Engineer: How does a small protein grip a site that combines an exposed strand edge, scattered hydrophobic side chains and charges of both signs? That is the problem posed by ribosome maturation factor RimP from Cytophagales.

The target sequence is: MDVKAKVNELLQPYLNEDQYFVVDIQVSPSRIRAKITVLLDSDTGITIEECARISRKLGNQLEELEIFDGQPFTLEVSSPGVDEPLVLRRQYLKNVGREIEVLLNDGQTRKGKLESVGEEAIIITEKPLKKPKKNDPPIEPTEIPFAEIKKSTIQISFK

The starting minibinder is: QIEYPPEDEYKVLIVRAINKKGAVLEYFLEYGLVEIDGKRYRVPIRAYVIEEDENGEPKLREISLEEAEKLQ

Co-folded model of the target and the binder:
Amino acid sequence: MDVKAKVNELLQPYLNEDQYFVVDIQVSPSRIRAKITVLLDSDTGITIEECARISRKLGNQLEELEIFDGQPFTLEVSSPGVDEPLVLRRQYLKNVGREIEVLLNDGQTRKGKLESVGEEAIIITEKPLKKPKKNDPPIEPTEIPFAEIKKSTIQISFK
Amino acid sequence: QIEYPPEDEYKVLIVRAINKKGAVLEYFLEYGLVEIDGKRYRVPIRAYVIEEDENGEPKLREISLEEAEKLQ
């Protein structure tokens, strides 16, 4: 049985059509105790109460199904942290207007404001490395295809 | 000194359900993000246990971080 695919299937009714979405599912098999980790989010942020509700419903179905041949397992249901890399287009969308750091597949890093999110690319306005000089042209937004992105993270300001 | 971001912007939410054969221990933690000497750390900010209401539905009760540490 493909446990990851089955977990994704069982989750669908609890996502309330499109209110919640699956960010990631990880299955760590073990002879002693397997672990399933589910990362969920929503456009407004998933709450601990919502995670608890989904965890209970999913856990009950996994037990009834006798996942892992009825052996004990650990189930984790969590939101991603704001410090976790963005993976899905919806995660980028909820963060339009934020400062973002983008690591490209070629190893280059781009930093700037996330202006918009298209179907195949994002658009950012990069911060200049030096103060703009008089008569410098305005900084133009840059399109970055998702295919060129290795990792994106939201920049967080501390007091 | 320890610097904290605004709570609503930097919250890290981790919900964990532990299922053991015969008995289930469930607790949940909310984590914040702090920066110390240029390094970032996840720290617990709130903790909960699951109880059931009169209809058998899950209900979270906040507990102190000290109490949560004893459950782990």

Analyst: The binder pairs a strand with that edge and adds packing and salt bridges around it. Every structure and binding outcome here comes from computation, not experiment.

Engineer: The first round makes three replacements in the binder's strands: I18->D, F28->Y and E35->M. I18 has no steady partner, F28 lies against target I48 and A52, and E35 against target F158. Would these help or hurt?

Analyst: Neither, really, in the prediction. D18 forms a salt bridge with target R33 and a hydrogen bond to T74, while Y28 and M35 keep the old partners. Exposed polar pairs may only repay the cost of shedding water. The start remains the best design so far.

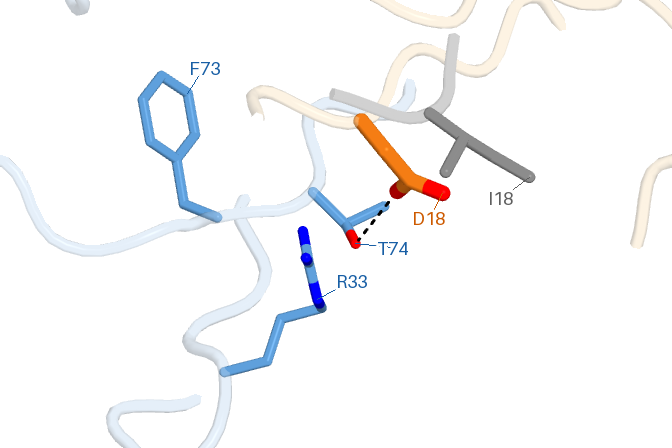
I18->D near target R33, F73 and T74, with the old side chain gray, the new one orange and target residues blue. Here and below, any dashes link polar atoms that lie close in one sampled model; the text goes by what most predictions agree on, which may be fewer bonds.

Engineer: Would E35->K alone, reversing the charge beside target F158, compromise the hold?

Analyst: Unlikely; the predicted hold stays the same, so the start stands. K35 still meets F158, probably through the carbon stem that glutamate, methionine and lysine all offer.

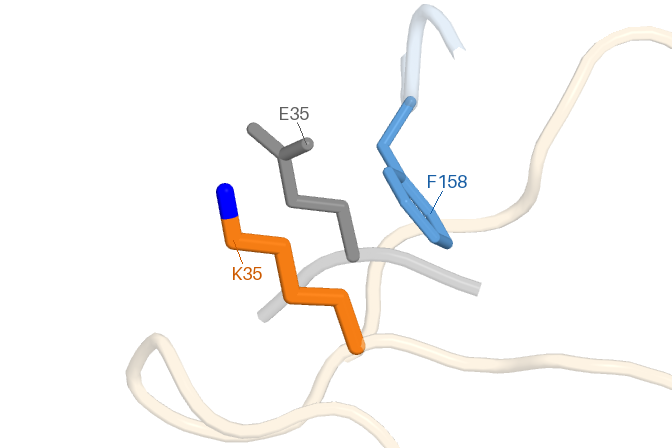
E35->K beside target F158.

Engineer: Next come P5->A, K11->N and N19->R. In the binder's loops, P5 touches target F158 and N19 target E63; strand residue K11 has no steady contact. I claim this variant binds better. Agree or disagree?

Analyst: Agree, it is predicted to bind better, and all three carry forward. A5 keeps F158, and N11 has no steady partner. R19 bridges to target E63 and hydrogen-bonds to N60 and the backbones of R56, G59 and F73. That network plausibly helps, though no replacement is isolated.

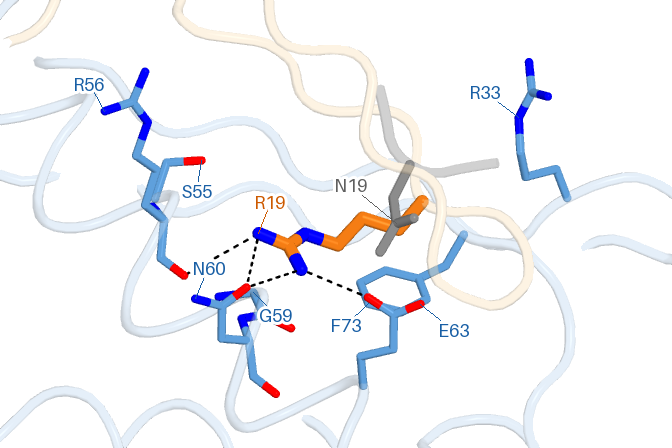
N19->R among target R56, G59, N60, E63 and F73.

Engineer: Binder E3 rests on target F158 and K159, and binder L33 on D83 and F158. Tell me whether E3->Y with L33->T binds better or worse than the best design so far.

Analyst: Worse, by prediction, so both are dropped. Y3 keeps the same partners, while T33 trades target D83 for V82. Threonine may fill this space less well, but either replacement could be responsible.

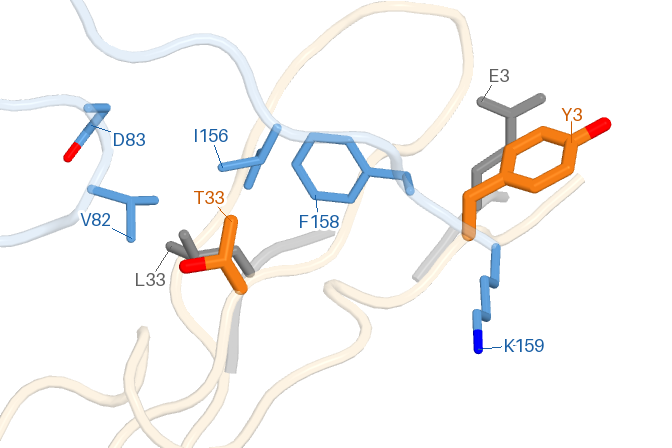
L33->T and E3->Y near target V82, D83, F158 and K159.

Engineer: Is F28->G favourable? It removes a ring in the binder's third strand that leans on target I48.

Analyst: Yes, the predicted gain is large, and it is kept. G28 hardly reaches I48, but the binder repositions, and its N11 now hydrogen-bonds to the backbone of target S79 and touches P80. Since tyrosine made no apparent difference, either ring may obstruct this seating.

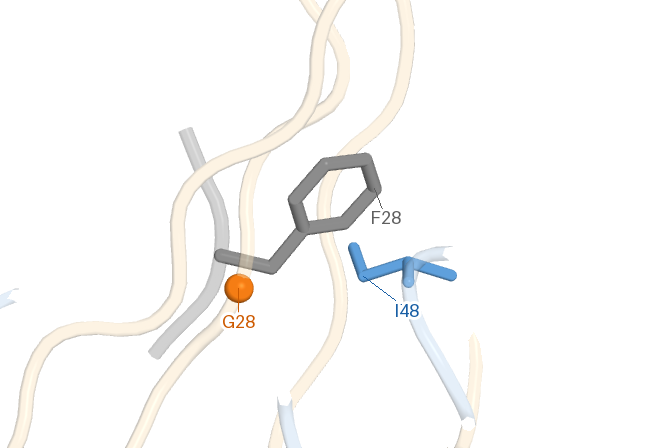
F28->G beside target I48.

Engineer: Would L33->Y, enlarging the third-strand side chain against target D83 and F158, help or hurt?

Analyst: Neither, as modelled, so leucine stays. Y33 hydrogen-bonds to target D83 and the V82 backbone, but the pose moves, breaking binder E9's salt bridge to R98 and binder N11's bond to S79. Gains and losses may cancel.

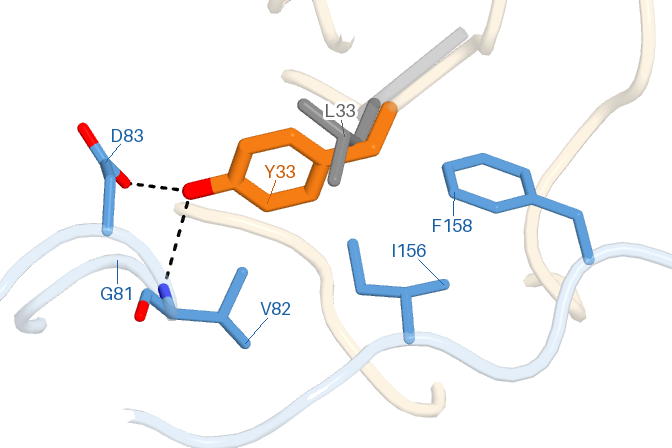
L33->Y among target V82, D83, I156 and F158.

Engineer: Binder R19 now sits near target R33, and binder E35 still touches F158. Would R19->D with E35->K compromise the hold?

Analyst: Unlikely; the hold is predicted to tighten, and both carry forward. D19 rests against target P72, and K35 against F158. Removing repulsion between two arginines is a likely reason, since E35->K alone was neutral, although that was in an earlier pose.

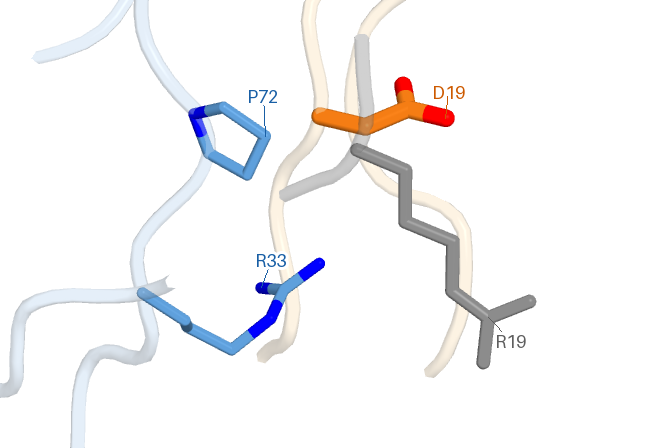
R19->D near target R33 and P72.

Engineer: R42, in the binder's fourth strand, forms salt bridges with target D83 and E84. Suppose I claim R42->V binds better.

Analyst: I disagree; predicted binding is about equal, and arginine stays. V42 only grazes D83, which suggests that those bridges contribute little overall.

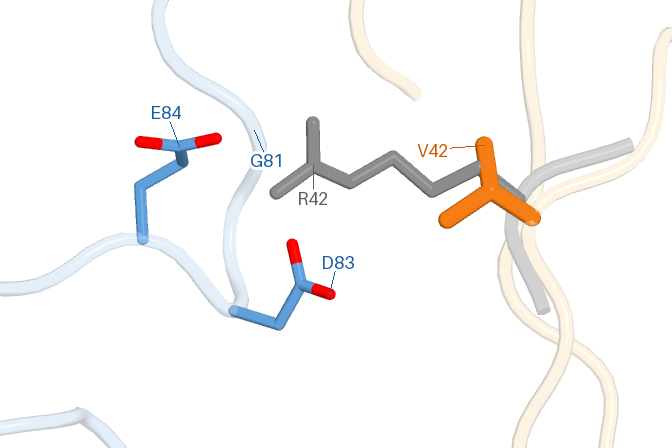
R42->V near target G81, D83 and E84.

Engineer: Binder L33 now touches target V82, D83 and F158, and binder R40 also touches F158. Does L33->Y with R40->I leave binding better or worse?

Analyst: Neither; computed binding looks about equal, and the pair is set aside. Y33 again hydrogen-bonds to V82 and D83, and I40 keeps F158. Binder N11 loses packing against target S79 and P80, perhaps offsetting the new bonds.

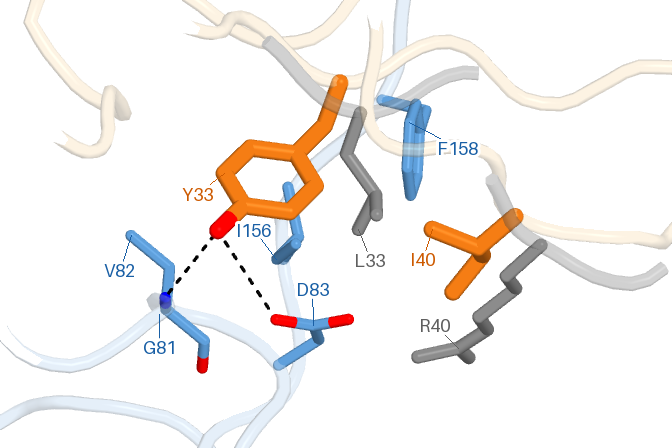
L33->Y and R40->I around target V82, D83, I156 and F158.

Engineer: Binder loop residue A23 just brushes target E63. Is A23->S a favourable replacement?

Analyst: It is predicted to be neutral and is not kept. Serine also only brushes E63, so its hydroxyl apparently finds no useful partner.

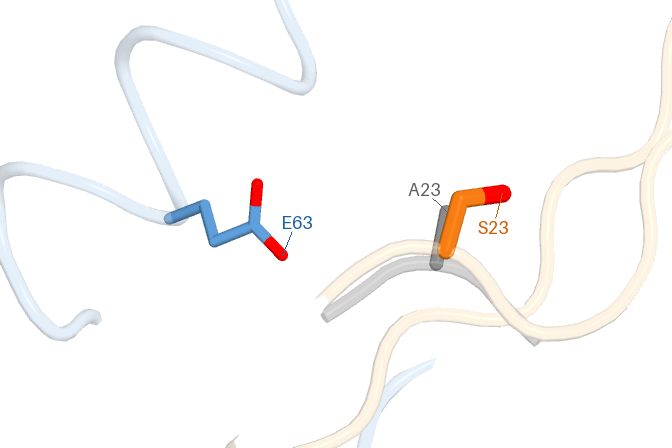
A23->S near target E63.

Engineer: E9, in a binder loop, pairs with target R98 and touches I156. Would E9->T help or hurt?

Analyst: Neither, the prediction says, and glutamate stays. T9 gives up both contacts and meets target V82 instead, so the salt bridge looks dispensable.

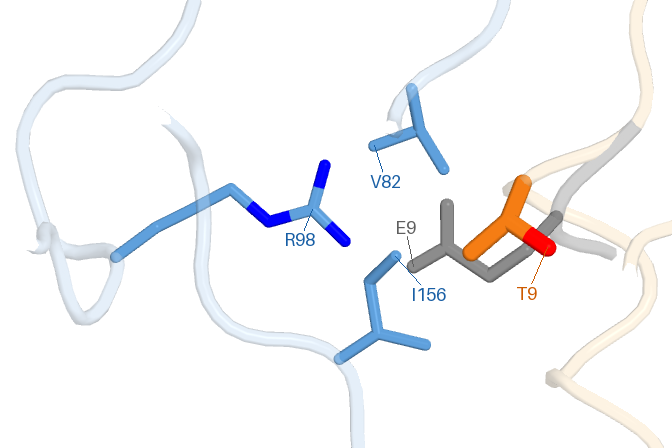
E9->T among target V82, R98 and I156.

Engineer: Binder N11 lies along target S79, P80 and G81, binder D19 on P72, and binder L33 on V82, D83 and F158. Would N11->G, D19->L and L33->V compromise the hold?

Analyst: Yes, a weaker hold is expected, and none is kept. G11 loses the hydrogen bond to S79, L19 scarcely reaches target R33 and P72, and V33 retains only F158. Contact thins at all three sites, so the blame cannot be assigned to one.

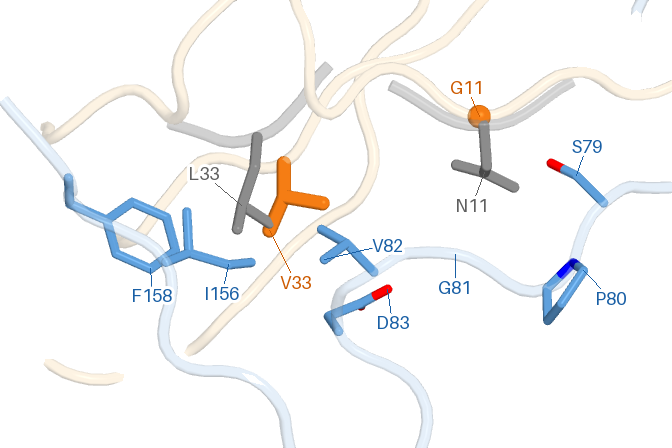
L33->V and N11->G near target S79, P80, V82, D83 and F158.

Engineer: Take A5->L, L13->F and R42->D. A5 touches target F158, L13 lies over target E76 and S78, and R42 pairs with target D83 and E84. Agree or disagree that this binds better?

Analyst: Disagree; it is predicted to bind worse and is dropped. L5 adds target I156, F13 keeps its partners, D42 has no steady contact, and binder N11 loses its bond to S79. Valine was tolerated at 42, so an acid facing two acids may be the trouble, though the bulkier replacements could contribute.

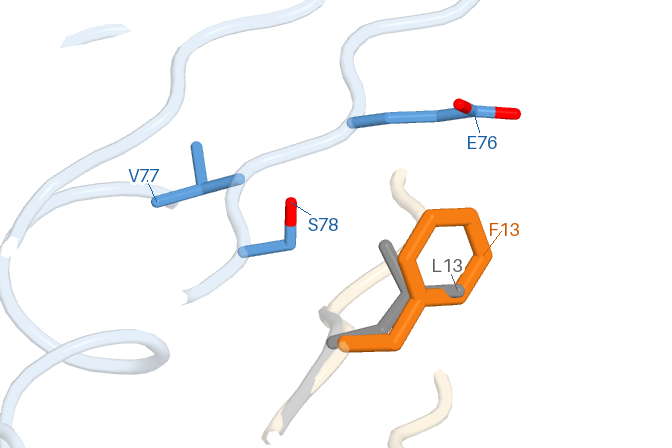
L13->F over target E76, V77 and S78.

Engineer: Is binding better or worse with E9->V and L13->K? The old residues meet target R98 and I156, and E76 and S78, respectively.

Analyst: Neither, as computed, so nothing carries forward. V9 loses steady contact and K13 keeps only S78. Binder E7 takes over the salt bridge to R98, which may compensate.

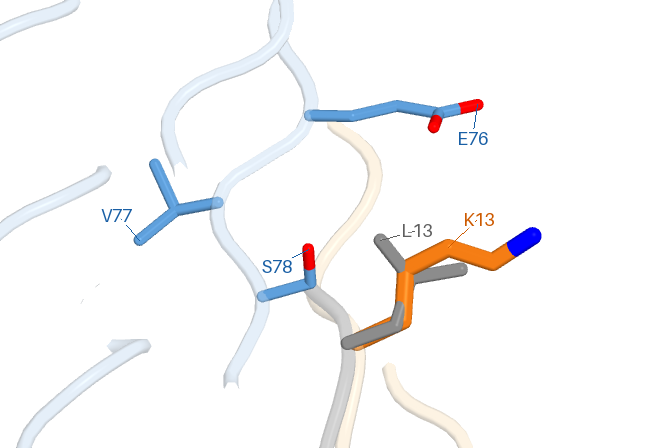
L13->K over target E76, V77 and S78.

Engineer: Binder Y4 pairs its backbone with target K159, while binder V15 skims target T74, L75 and E76. Are Y4->W and V15->N favourable together?

Analyst: They are neutral in the prediction and are not kept. W4 preserves the backbone bond, which needs no particular ring. N15 hydrogen-bonds to E76, perhaps merely replacing a bond to water.

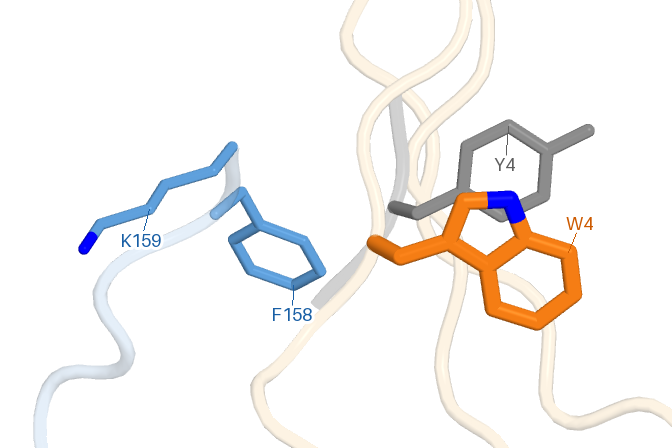
Y4->W beside target F158 and K159.

Engineer: Would E9->D with L60->M help or hurt? E9 pairs with target R98, and L60, in the binder's fifth strand, covers target I48 and E49.

Analyst: Neither is expected, and the best design so far stands. D9 keeps the bridge and touches target V82, while M60 keeps I48 alone. Both probably preserve enough of the original chemistry.

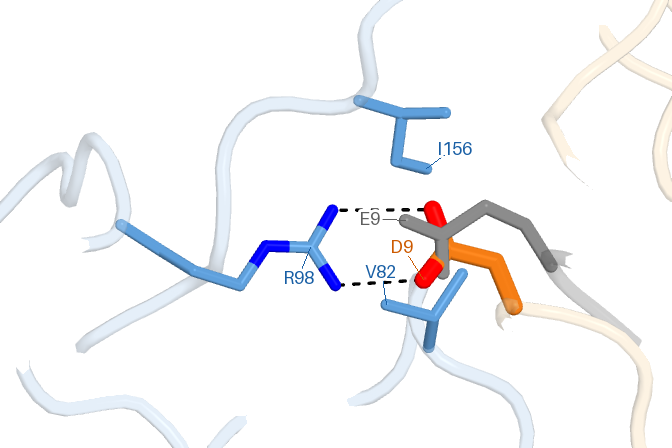
E9->D among target V82, R98 and I156.

Engineer: Would L13->M, on the strand lying over target E76 and S78, loosen the hold?

Analyst: Unlikely; the modelled hold is about the same, and leucine stays. Methionine, similarly sized and also hydrophobic, covers the same two residues.

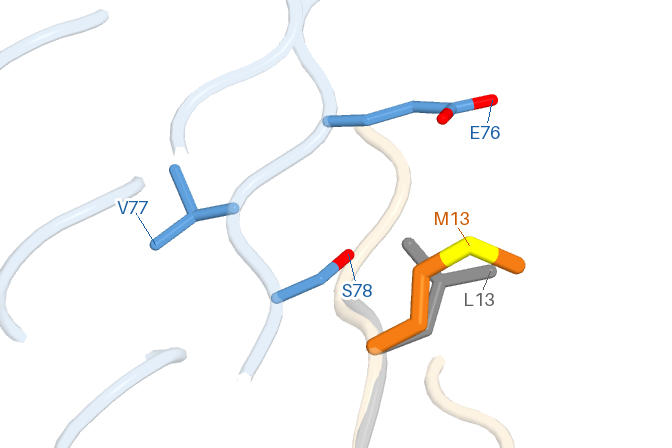
L13->M over target E76, V77 and S78.

Engineer: Binder I18 now touches target E63 and F73, and its backbone bonds to R33 and F73. My claim is that I18->F binds better.

Analyst: I disagree; it is predicted to be about equal and is not kept. F18 retains those contacts and adds target G59, while binder R16 loses its bridge to E63, possibly an even trade.

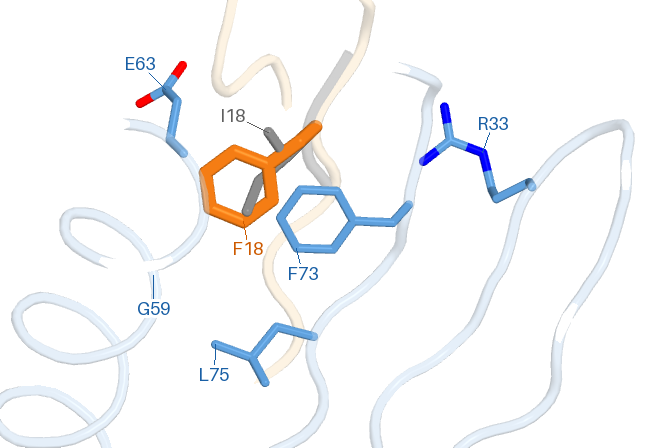
I18->F among target R33, G59, E63 and F73.

Engineer: Consider Y10->F, R16->D and R42->N. Y10 grazes target V82, and R42 pairs with target D83 and E84. R16 bonds to target R56, N60, E63 and L75, though R56 shares its charge. Better or worse?

Analyst: Neither; predicted binding looks about equal, and none is kept. D16 retains only the backbone pairing with L75, while F10 and N42 make glancing contact. Relief of repulsion from R56 may offset some losses, but the contacts do not fully explain the result.

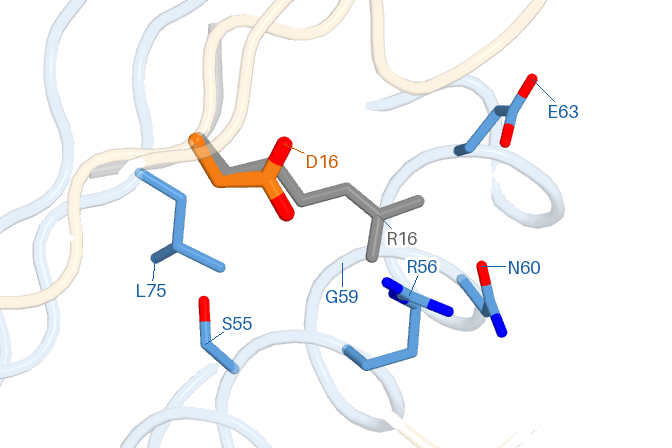
R16->D near target R56, N60, E63 and L75.

Engineer: Which design ranks best overall?

Analyst: The one carrying P5->A, K11->N, N19->D, F28->G and E35->K. It is predicted to bind far better than the start, with a confidently modelled interface.

Its sequence is: QIEYAPEDEYNVLIVRAIDKKGAVLEYGLEYGLVKIDGKRYRVPIRAYVIEEDENGEPKLREISLEEAEKLQ

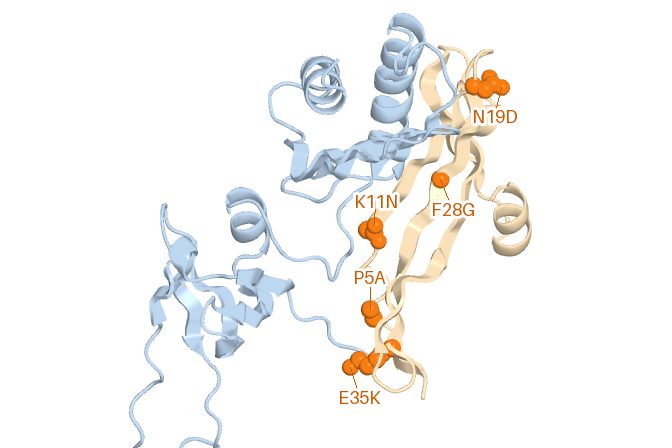
The whole final complex, with the target pale blue, the binder pale orange and side chains that differ from the start as orange spheres.

Engineer: What does this target want from a binder?

Analyst: The predictions favor a paired strand, with the backbones of binder V12, I14, R16 and I18 bonded to target S79, V77, L75 and F73, a register one residue away from the start's. Hydrophobic V12 and I14 cover target I48 and C51, although neither was varied. Binder N11 offers a polar contact to target S79, and binder A5, L33, K35 and R40 gather around target F158.

The clearest preference is glycine over an aromatic ring at binder position 28. In the resulting pose, aspartate appears to suit position 19, and leucine or tyrosine suits 33. Extra hydrogen bonds bring little predicted gain, and the salt bridges from binder 9 and 42 are individually dispensable. The cautions are less certain because they come from combined replacements: avoid a positive charge beside target R33, an acid facing target D83 and E84, glycine at binder 11, and short, branched side chains at binder 33.